User: The target is a bacterial cyclase: MKVLDLTHELTNDIVVYPGAPQPVIEQAFSVEKDGYHEMSLTFTTHIGTHLDTPKHMIVGARGLSDYEVGDFCGRARCVRIEEIEDTNLEGIDYLLFYTGWDRYWNTDEYFKDFPIMSQRAIEKIANSDLKGIGMDVISVDPVTSVEFEVHHALLKEDKIIVENLRGLEELIDKEFTFTCFPLKFEGEGCPIRATAIL
The starting minibinder is: GVILRAEDYSPEEQAAITEALKQVLEDNPDYKEAFDEYAAENGMPPIDEVDLSDEEYFAVVVEYLNEHPKLQNAVMRRALVLAQ

The two are predicted to dock like this:
Amino acid sequence: MKVLDLTHELTNDIVVYPGAPQPVIEQAFSVEKDGYHEMSLTFTTHIGTHLDTPKHMIVGARGLSDYEVGDFCGRARCVRIEEIEDTNLEGIDYLLFYTGWDRYWNTDEYFKDFPIMSQRAIEKIANSDLKGIGMDVISVDPVTSVEFEVHHALLKEDKIIVENLRGLEELIDKEFTFTCFPLKFEGEGCPIRATAIL
Amino acid sequence: GVILRAEDYSPEEQAAITEALKQVLEDNPDYKEAFDEYAAENGMPPIDEVDLSDEEYFAVVVEYLNEHPKLQNAVMRRALVLAQ
């Protein structure tokens, strides 16, 4: 069993969506003084590699507590973003798409002109039986979006959206198990440890 | 959204916010149509014809953004990206 880590490191200096608060990650206790090491973490739920549920954008819709744990994993395929329209979605639970934008992680370029799916790709995913999608960009909508139309198109069809993945290039044309398990609490989204199991 | 005040911004900041508005409206045609109608009602040209140094235009921009918090959020996000 080979497990690939698709997750960006969570740090105080992590890139955040423009206007979002920076996380605070600090040591709360030390072995030397307190007999044990413990960290304190303060962050909003959409930092780093994270997942969105419909509750993120749709009042009264499904949140984390409305899913079974098995919903956060499944068979997956990874393709390039321009190949989505021609990809057979039968037999998989998650579609990951590679853009290569993870090369700009933690730089100002990460937010500039990142790839967005075509309208046909969006409609194809929305009409599919996929549990969700994942990608290596900050958002499925451009930074200039006012209404977050792509989020809404997908979330209204109960698609989980996983943003800020890394390491997708080596998964192109492979079949694997994708995992995107959040912490268990009543919320709309969560940072995750995303993996591919080959 | 927050309450914006035109007098809180330097000429450079005013130009940057108006440029960010122009870019956001280019990507959101329904919003562009609504803003251009509002600009015309206030005796101003459409956003594509803006003089970025026009302080009276900026005052109209601020008034509009204060009444439209979703648009304001997108504009201020875009302005942050442009400042990087």
């Amino acid at each position: 069993m080979k497990v690939l880590d698709l997750t960006h490191e969570l740090t105080n200096d992590i890139v955040v969506y423009p206007g979002a608060p920076q996380p605070v990650i600090e040591q709360a206790f030390s072995v030397e003084k307190d007999g044990y090491h413990e960290m304190s973490l303060t962050f909003t739920t959409h930092i780093g590699t994270h997942l969105d549920t419909p509750k993120h954008m749709i009042v009264g819709a499904r949140g984390l507590s409305d899913y079974e744990v098995g919903d956060f994993c499944g068979r997956a395929r990874c393709v390039r973003i321009e190949e989505i329209e021609d990809t057979n979605l039968e037999g998989i639970d998650y579609l990951l798409f590679y853009t290569g934008w993870d090369r700009y992680w933690n730089t100002d370029e990460y937010f500039k002109d990142f790839p967005i799916m075509s309208q046909r790709a969006i409609e194809k995913i929305a009409n599919s039986d996929l549990k969700g999608i994942g990608m290596d960009v900050i958002s499925v909508d451009p930074v200039t979006s006012v209404e977050f139309e792509v989020h809404h198109a997908l979330l209204k069809e109960d698609k989980i959206i996983v943003e800020n993945l890394r390491g997708l290039e080596e998964l192109i044309d492979k079949e694997f198990t994708f995992t995107c398990f959040p912490l268990k609490f009543e919320g709309e989204g969560c940072p995750i440890r995303a993996t591919a199991i080959l | 959204g927050v309450i914006l005040r035109a007098e809180d911004y330097s000429p450079e900041e005013q130009a940057a916010i108006t440029e960010a508005l122009k870019q956001v409206l280019e990507d959101n045609p329904d919003y562009k149509e609504a803003f251009d109608e509002y600009a015309a009602e206030n005796g101003m040209p459409p956003i594509d014809e803006v003089d970025l140094s026009d302080e009276e235009y900026f005052a109209v921009v601020v008034e509009y953004l204060n009444e439209h918090p979703k648009l304001q959020n997108a504009v201020m996000r875009r302005a942050l990206v442009l400042a990087q």

Model: All structures and binding effects here come from a model, and none has been measured.

User: Is the binder edit R77K/V81A neutral for binding?

Model: No, it is predicted to be very detrimental, so the start remains the best design so far. In binder helix 4, R77 hydrogen-bonds to target Y17 and the backbone of V143 and S145, and packs against Y17, P18 and F148. Binder V81 rests on target P18 and F111. The variant has no reliable pose. Lysine offers fewer hydrogen bonds and alanine less surface, so either could be responsible.

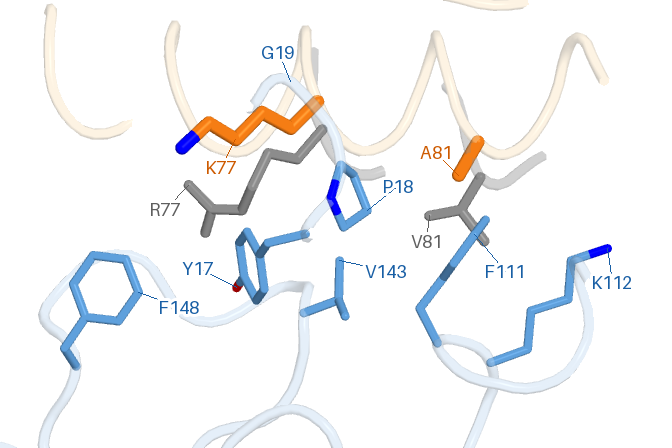
R77K/V81A near target Y17, P18 and F111, with old side chains gray, new ones orange and target residues blue. Dashes in these pictures mark polar contacts in a single prediction; the text counts only contacts that most of the models share.

User: How would you rate N28Q/K70Q?

Model: Harmful, according to the prediction. Binder loop residue N28 hydrogen-bonds to the backbone of target T144 and packs on V146. Glutamine keeps both contacts and adds a bond to V146's backbone. In helix 4, however, neutral Q70 gives up K70's salt bridge to target E147, and binder D27 also stops packing on T144. The lost charge pair may contribute, but the edits are not separated.

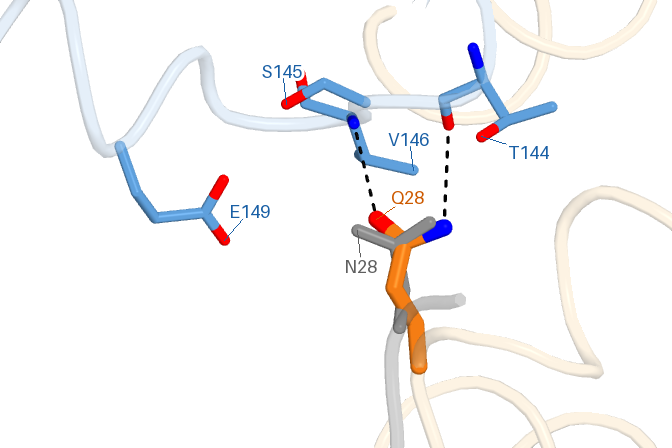
N28Q beside target T144 and V146.

User: What does K70E/R77L do to affinity?

Model: It lowers predicted affinity sharply, leaving no dependable pose. Glutamate would face the like-charged target E147, and leucine cannot make R77's hydrogen bonds. Both are plausible causes.

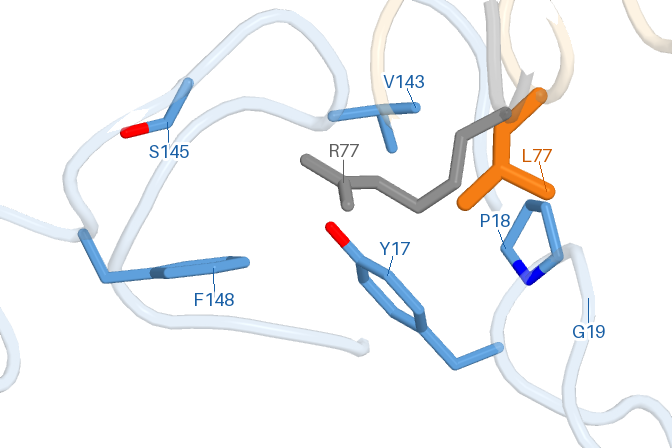
R77L with target Y17, V143 and S145.

User: Characterise the binding outcome of V81K.

Model: Modelled binding is severely impaired, and the binder cannot be placed with confidence. Valine covers target P18 and F111, and a long, charged side chain probably suits that nonpolar patch poorly.

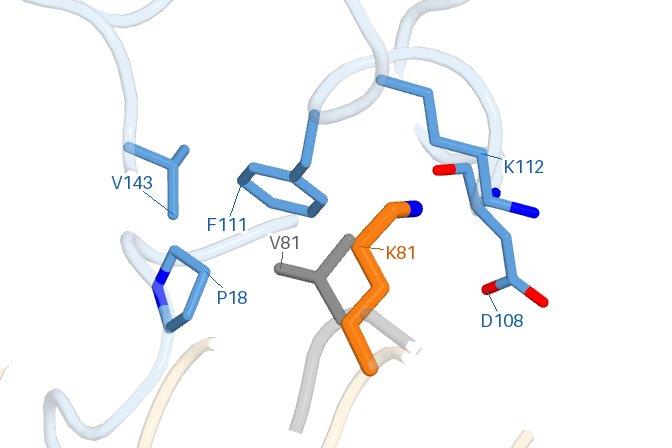
V81K, laid onto the earlier design's pose, near target P18, F111 and K112.

User: The K70R variant and the best design so far bind about equally. True or false?

Model: True, as computed, so K70 stays. Arginine preserves the salt bridge to target E147, suggesting that either positive side chain serves.

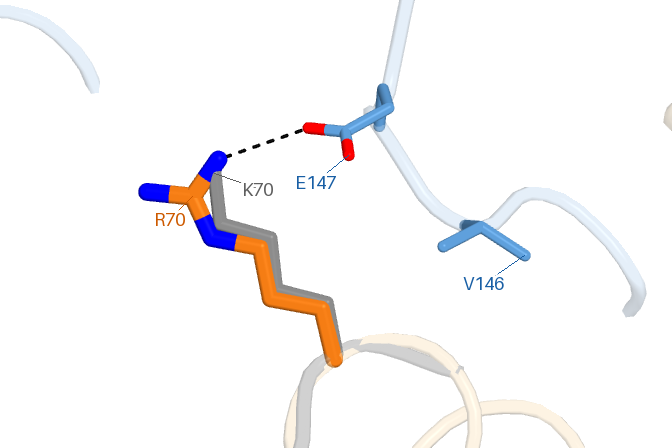
K70R beside target V146 and E147.

User: Is R77L/R78I a neutral change?

Model: No, it is predicted to be detrimental. Next to R77 in helix 4, isoleucine extends R78's packing from target T144 to V143 as well. But L77 touches only P18, with all of arginine's hydrogen bonds gone, and binder Q84 leaves target D108. The extra packing apparently cannot offset these losses.

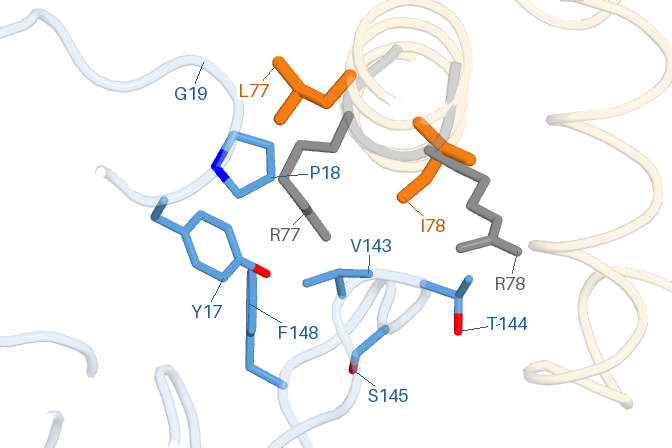
R77L/R78I among target Y17, P18, V143 and T144.

User: Rate R78I/L80M as a modification.

Model: Beneficial in the model, making this the best design so far, with both edits carried forward. I78 again packs on target V143 and T144, while position 80, also in helix 4, shifts from target P18 to G19. Binder V24 loses its contact with T144, and R77 its contact with F148, though R77 keeps its hydrogen bonds. Neither edit can be credited alone.

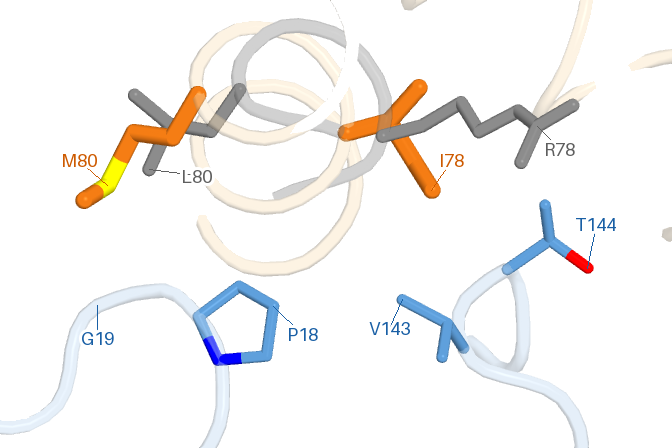
R78I/L80M near target P18, G19, V143 and T144.

User: How does N28Y/R77A affect affinity?

Model: Predicted affinity falls steeply. Y28 trades the bond to target T144 for bonds to E149 and the backbone of V146 and E147. A77 retains only packing on P18. Elsewhere, binder V81 gains target K112, and D27 stops packing on T144. Losing arginine's network may outweigh the new bonds, although tyrosine's own effect is unknown.

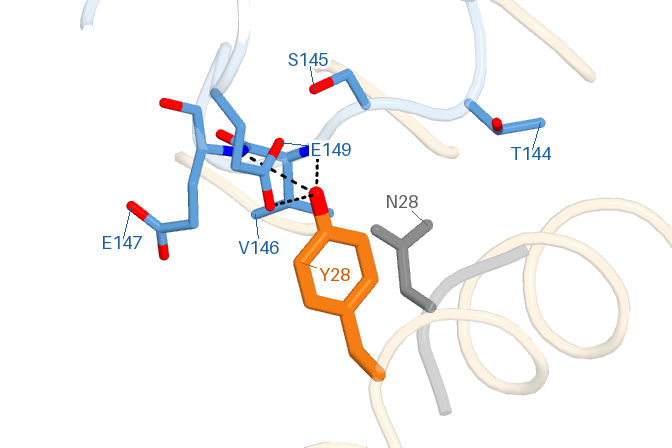
N28Y with target T144, V146, E147 and E149.

User: What is the binding outcome of S53E?

Model: Computed binding is essentially unchanged, and the edit is not kept. Neither residue at this binder loop position makes steady contact with the target, which probably explains why the added charge matters little.

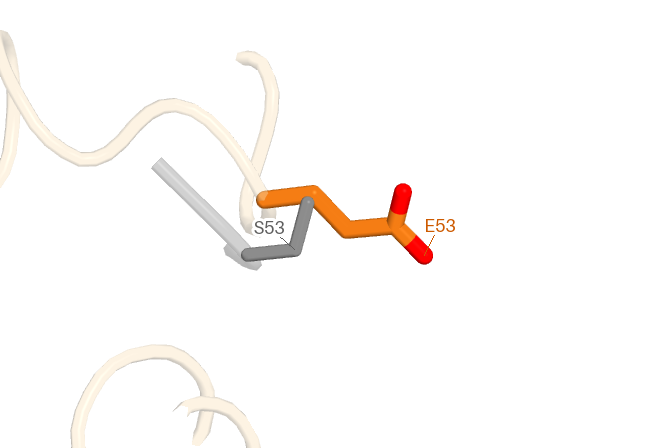
S53E, with no target residue close enough to draw.

User: True or false: N28S/L71I binds about as well as the best design so far.

Model: False; it is predicted to bind far worse. The shorter serine loses the bond to target T144's backbone and only grazes V146. In helix 4, I71 packs on V146, which leucine scarcely reached, and binder V24 and R77 regain target T144 and F148. The missing bond is a plausible cause, but I71 could contribute too.

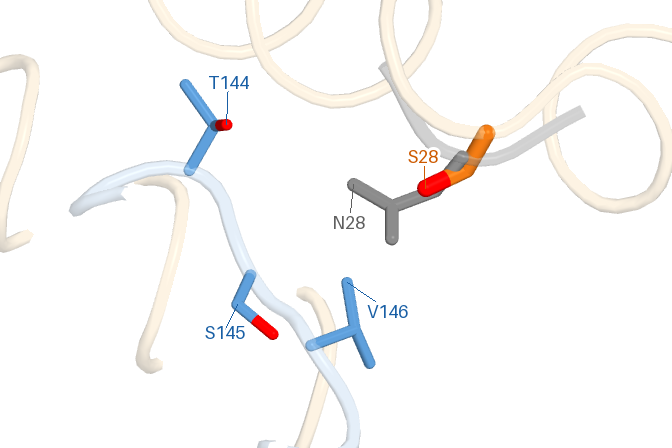
N28S near target T144 and V146.

User: Is D27E/M80I neutral as far as binding goes?

Model: Yes, it is predicted to be about neutral, so D27 and M80 stay. In binder helix 1, the longer glutamate still packs on target T144 but loses aspartate's hydrogen bond to it. I80 contacts target P18 instead of G19, and R77 regains F148. Each edit may be tolerated, or their effects may cancel.

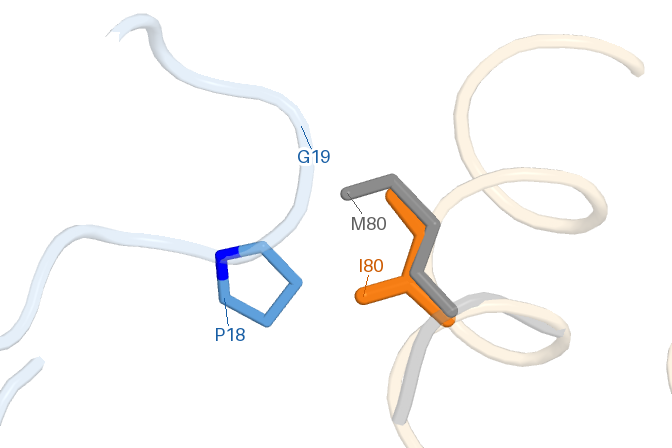
M80I beside target P18 and G19.

User: How does N28V rate?

Model: Very harmful, the model predicts. Valine's side chain cannot hydrogen-bond to target T144's backbone, and it hardly reaches V146. Binder V24 returns to T144 without rescuing the design. As a lone edit, this shows that position 28 matters, probably for both its polar bond and its reach.

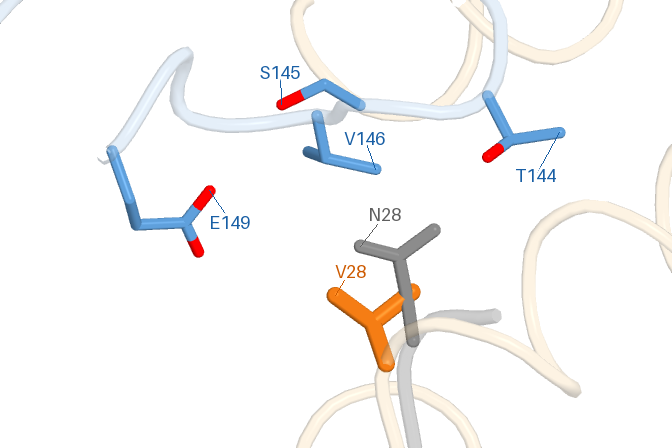
N28V near target T144 and V146.

User: What does L71I/R77Q do to affinity?

Model: It greatly reduces expected affinity, and no trustworthy pose emerges. Binder L71 only brushes target V146, whereas R77 bonds to Y17, V143 and S145. Glutamine is polar but shorter and uncharged, so it may fail to bridge them. An effect of I71 cannot be excluded.

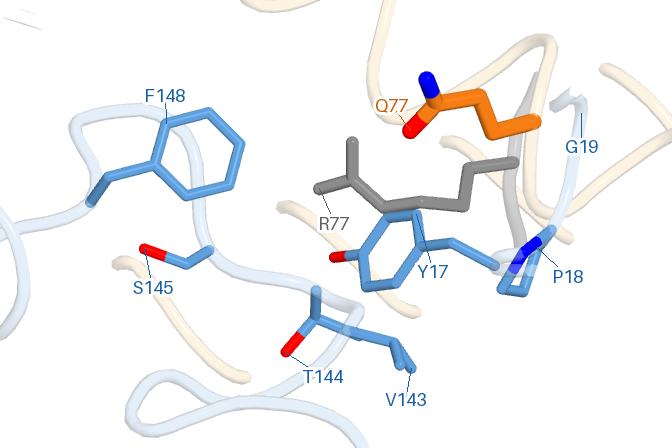
R77Q among target Y17, V143 and S145.

User: Characterise the outcome of I78T.

Model: Predicted binding improves, and this becomes the best design so far. Threonine only lightly touches target V143 and T144, where isoleucine packed. Meanwhile, binder V24 regains target T144, R77 regains F148, and M80 adds P18. The smaller side chain may let its neighbours settle closer, though size alone would not explain why isoleucine also appears in an earlier gain.

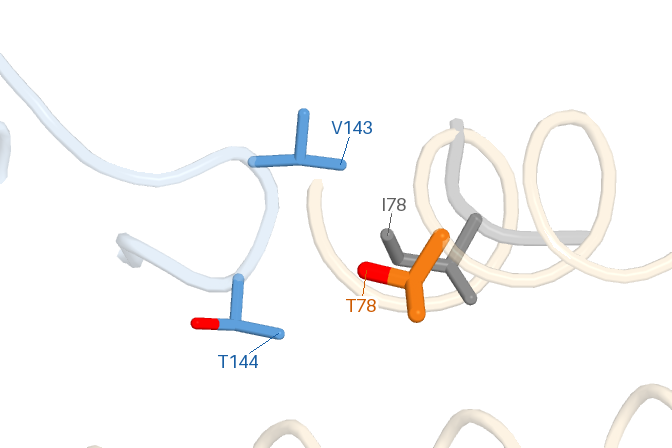
I78T beside target V143 and T144.

User: N28F/A74W binds about as well as the best design so far. True or false?

Model: False; modelled binding is far worse, with no credible pose. Phenylalanine cannot make N28's hydrogen bond, and tryptophan may be too bulky where A74, in helix 4, lies against target V146. Their effects cannot be told apart.

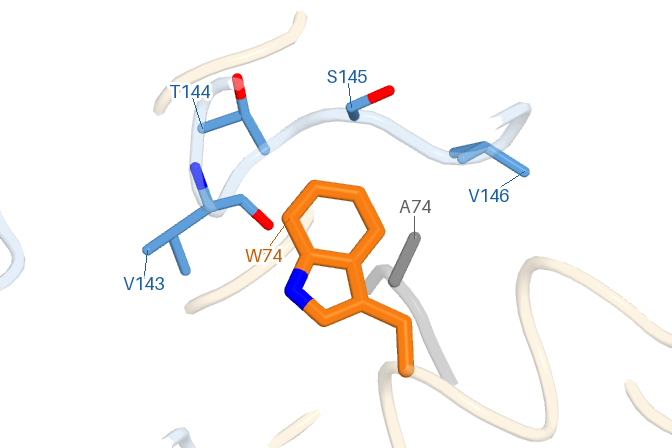
A74W near target T144 and V146.

User: Which design is best overall, and what does this target want?

Model: The best carries R78T/L80M relative to the start. It is predicted to bind far better, with a confidently modelled interface.

Its sequence is: GVILRAEDYSPEEQAAITEALKQVLEDNPDYKEAFDEYAAENGMPPIDEVDLSDEEYFAVVVEYLNEHPKLQNAVMRTAMVLAQ

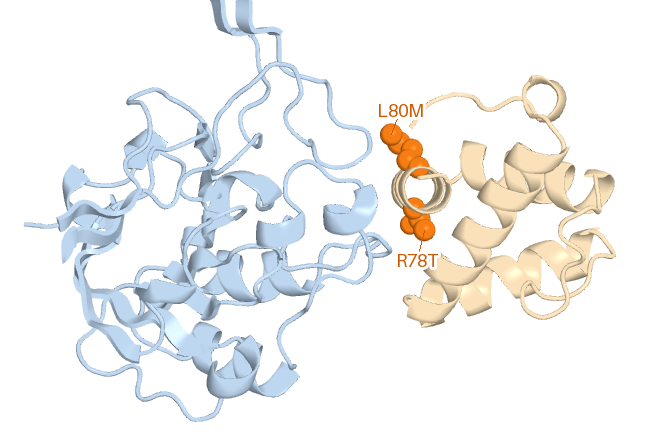
The final complex, with the target pale blue, the binder pale orange and side chains that differ from the start as orange spheres.

The predictions favor a binder that grips two target loops, Y17 to G19 and V143 to F148. Binder R77 bridges them, and every variant replacing it fares worse, though always alongside another edit. They also favor asparagine at 28 to bond with target T144's backbone, and lysine or arginine at 70 to pair with target E147.

Nonpolar binder residues M80 and V81 cover target P18, with V81 also reaching F111, K112 and V143. Threonine is preferred to isoleucine at 78. Binder V24 and D27 on T144, Y31 on V146 and E147, A74 on V146, and Q84 on D108 and K112 complete the interface.

The predictions argue against lysine at 81 and valine at 28. With less certainty, because the edits come in pairs, they also disfavor replacing R77, removing the positive charge at 70 and adding bulk at 74.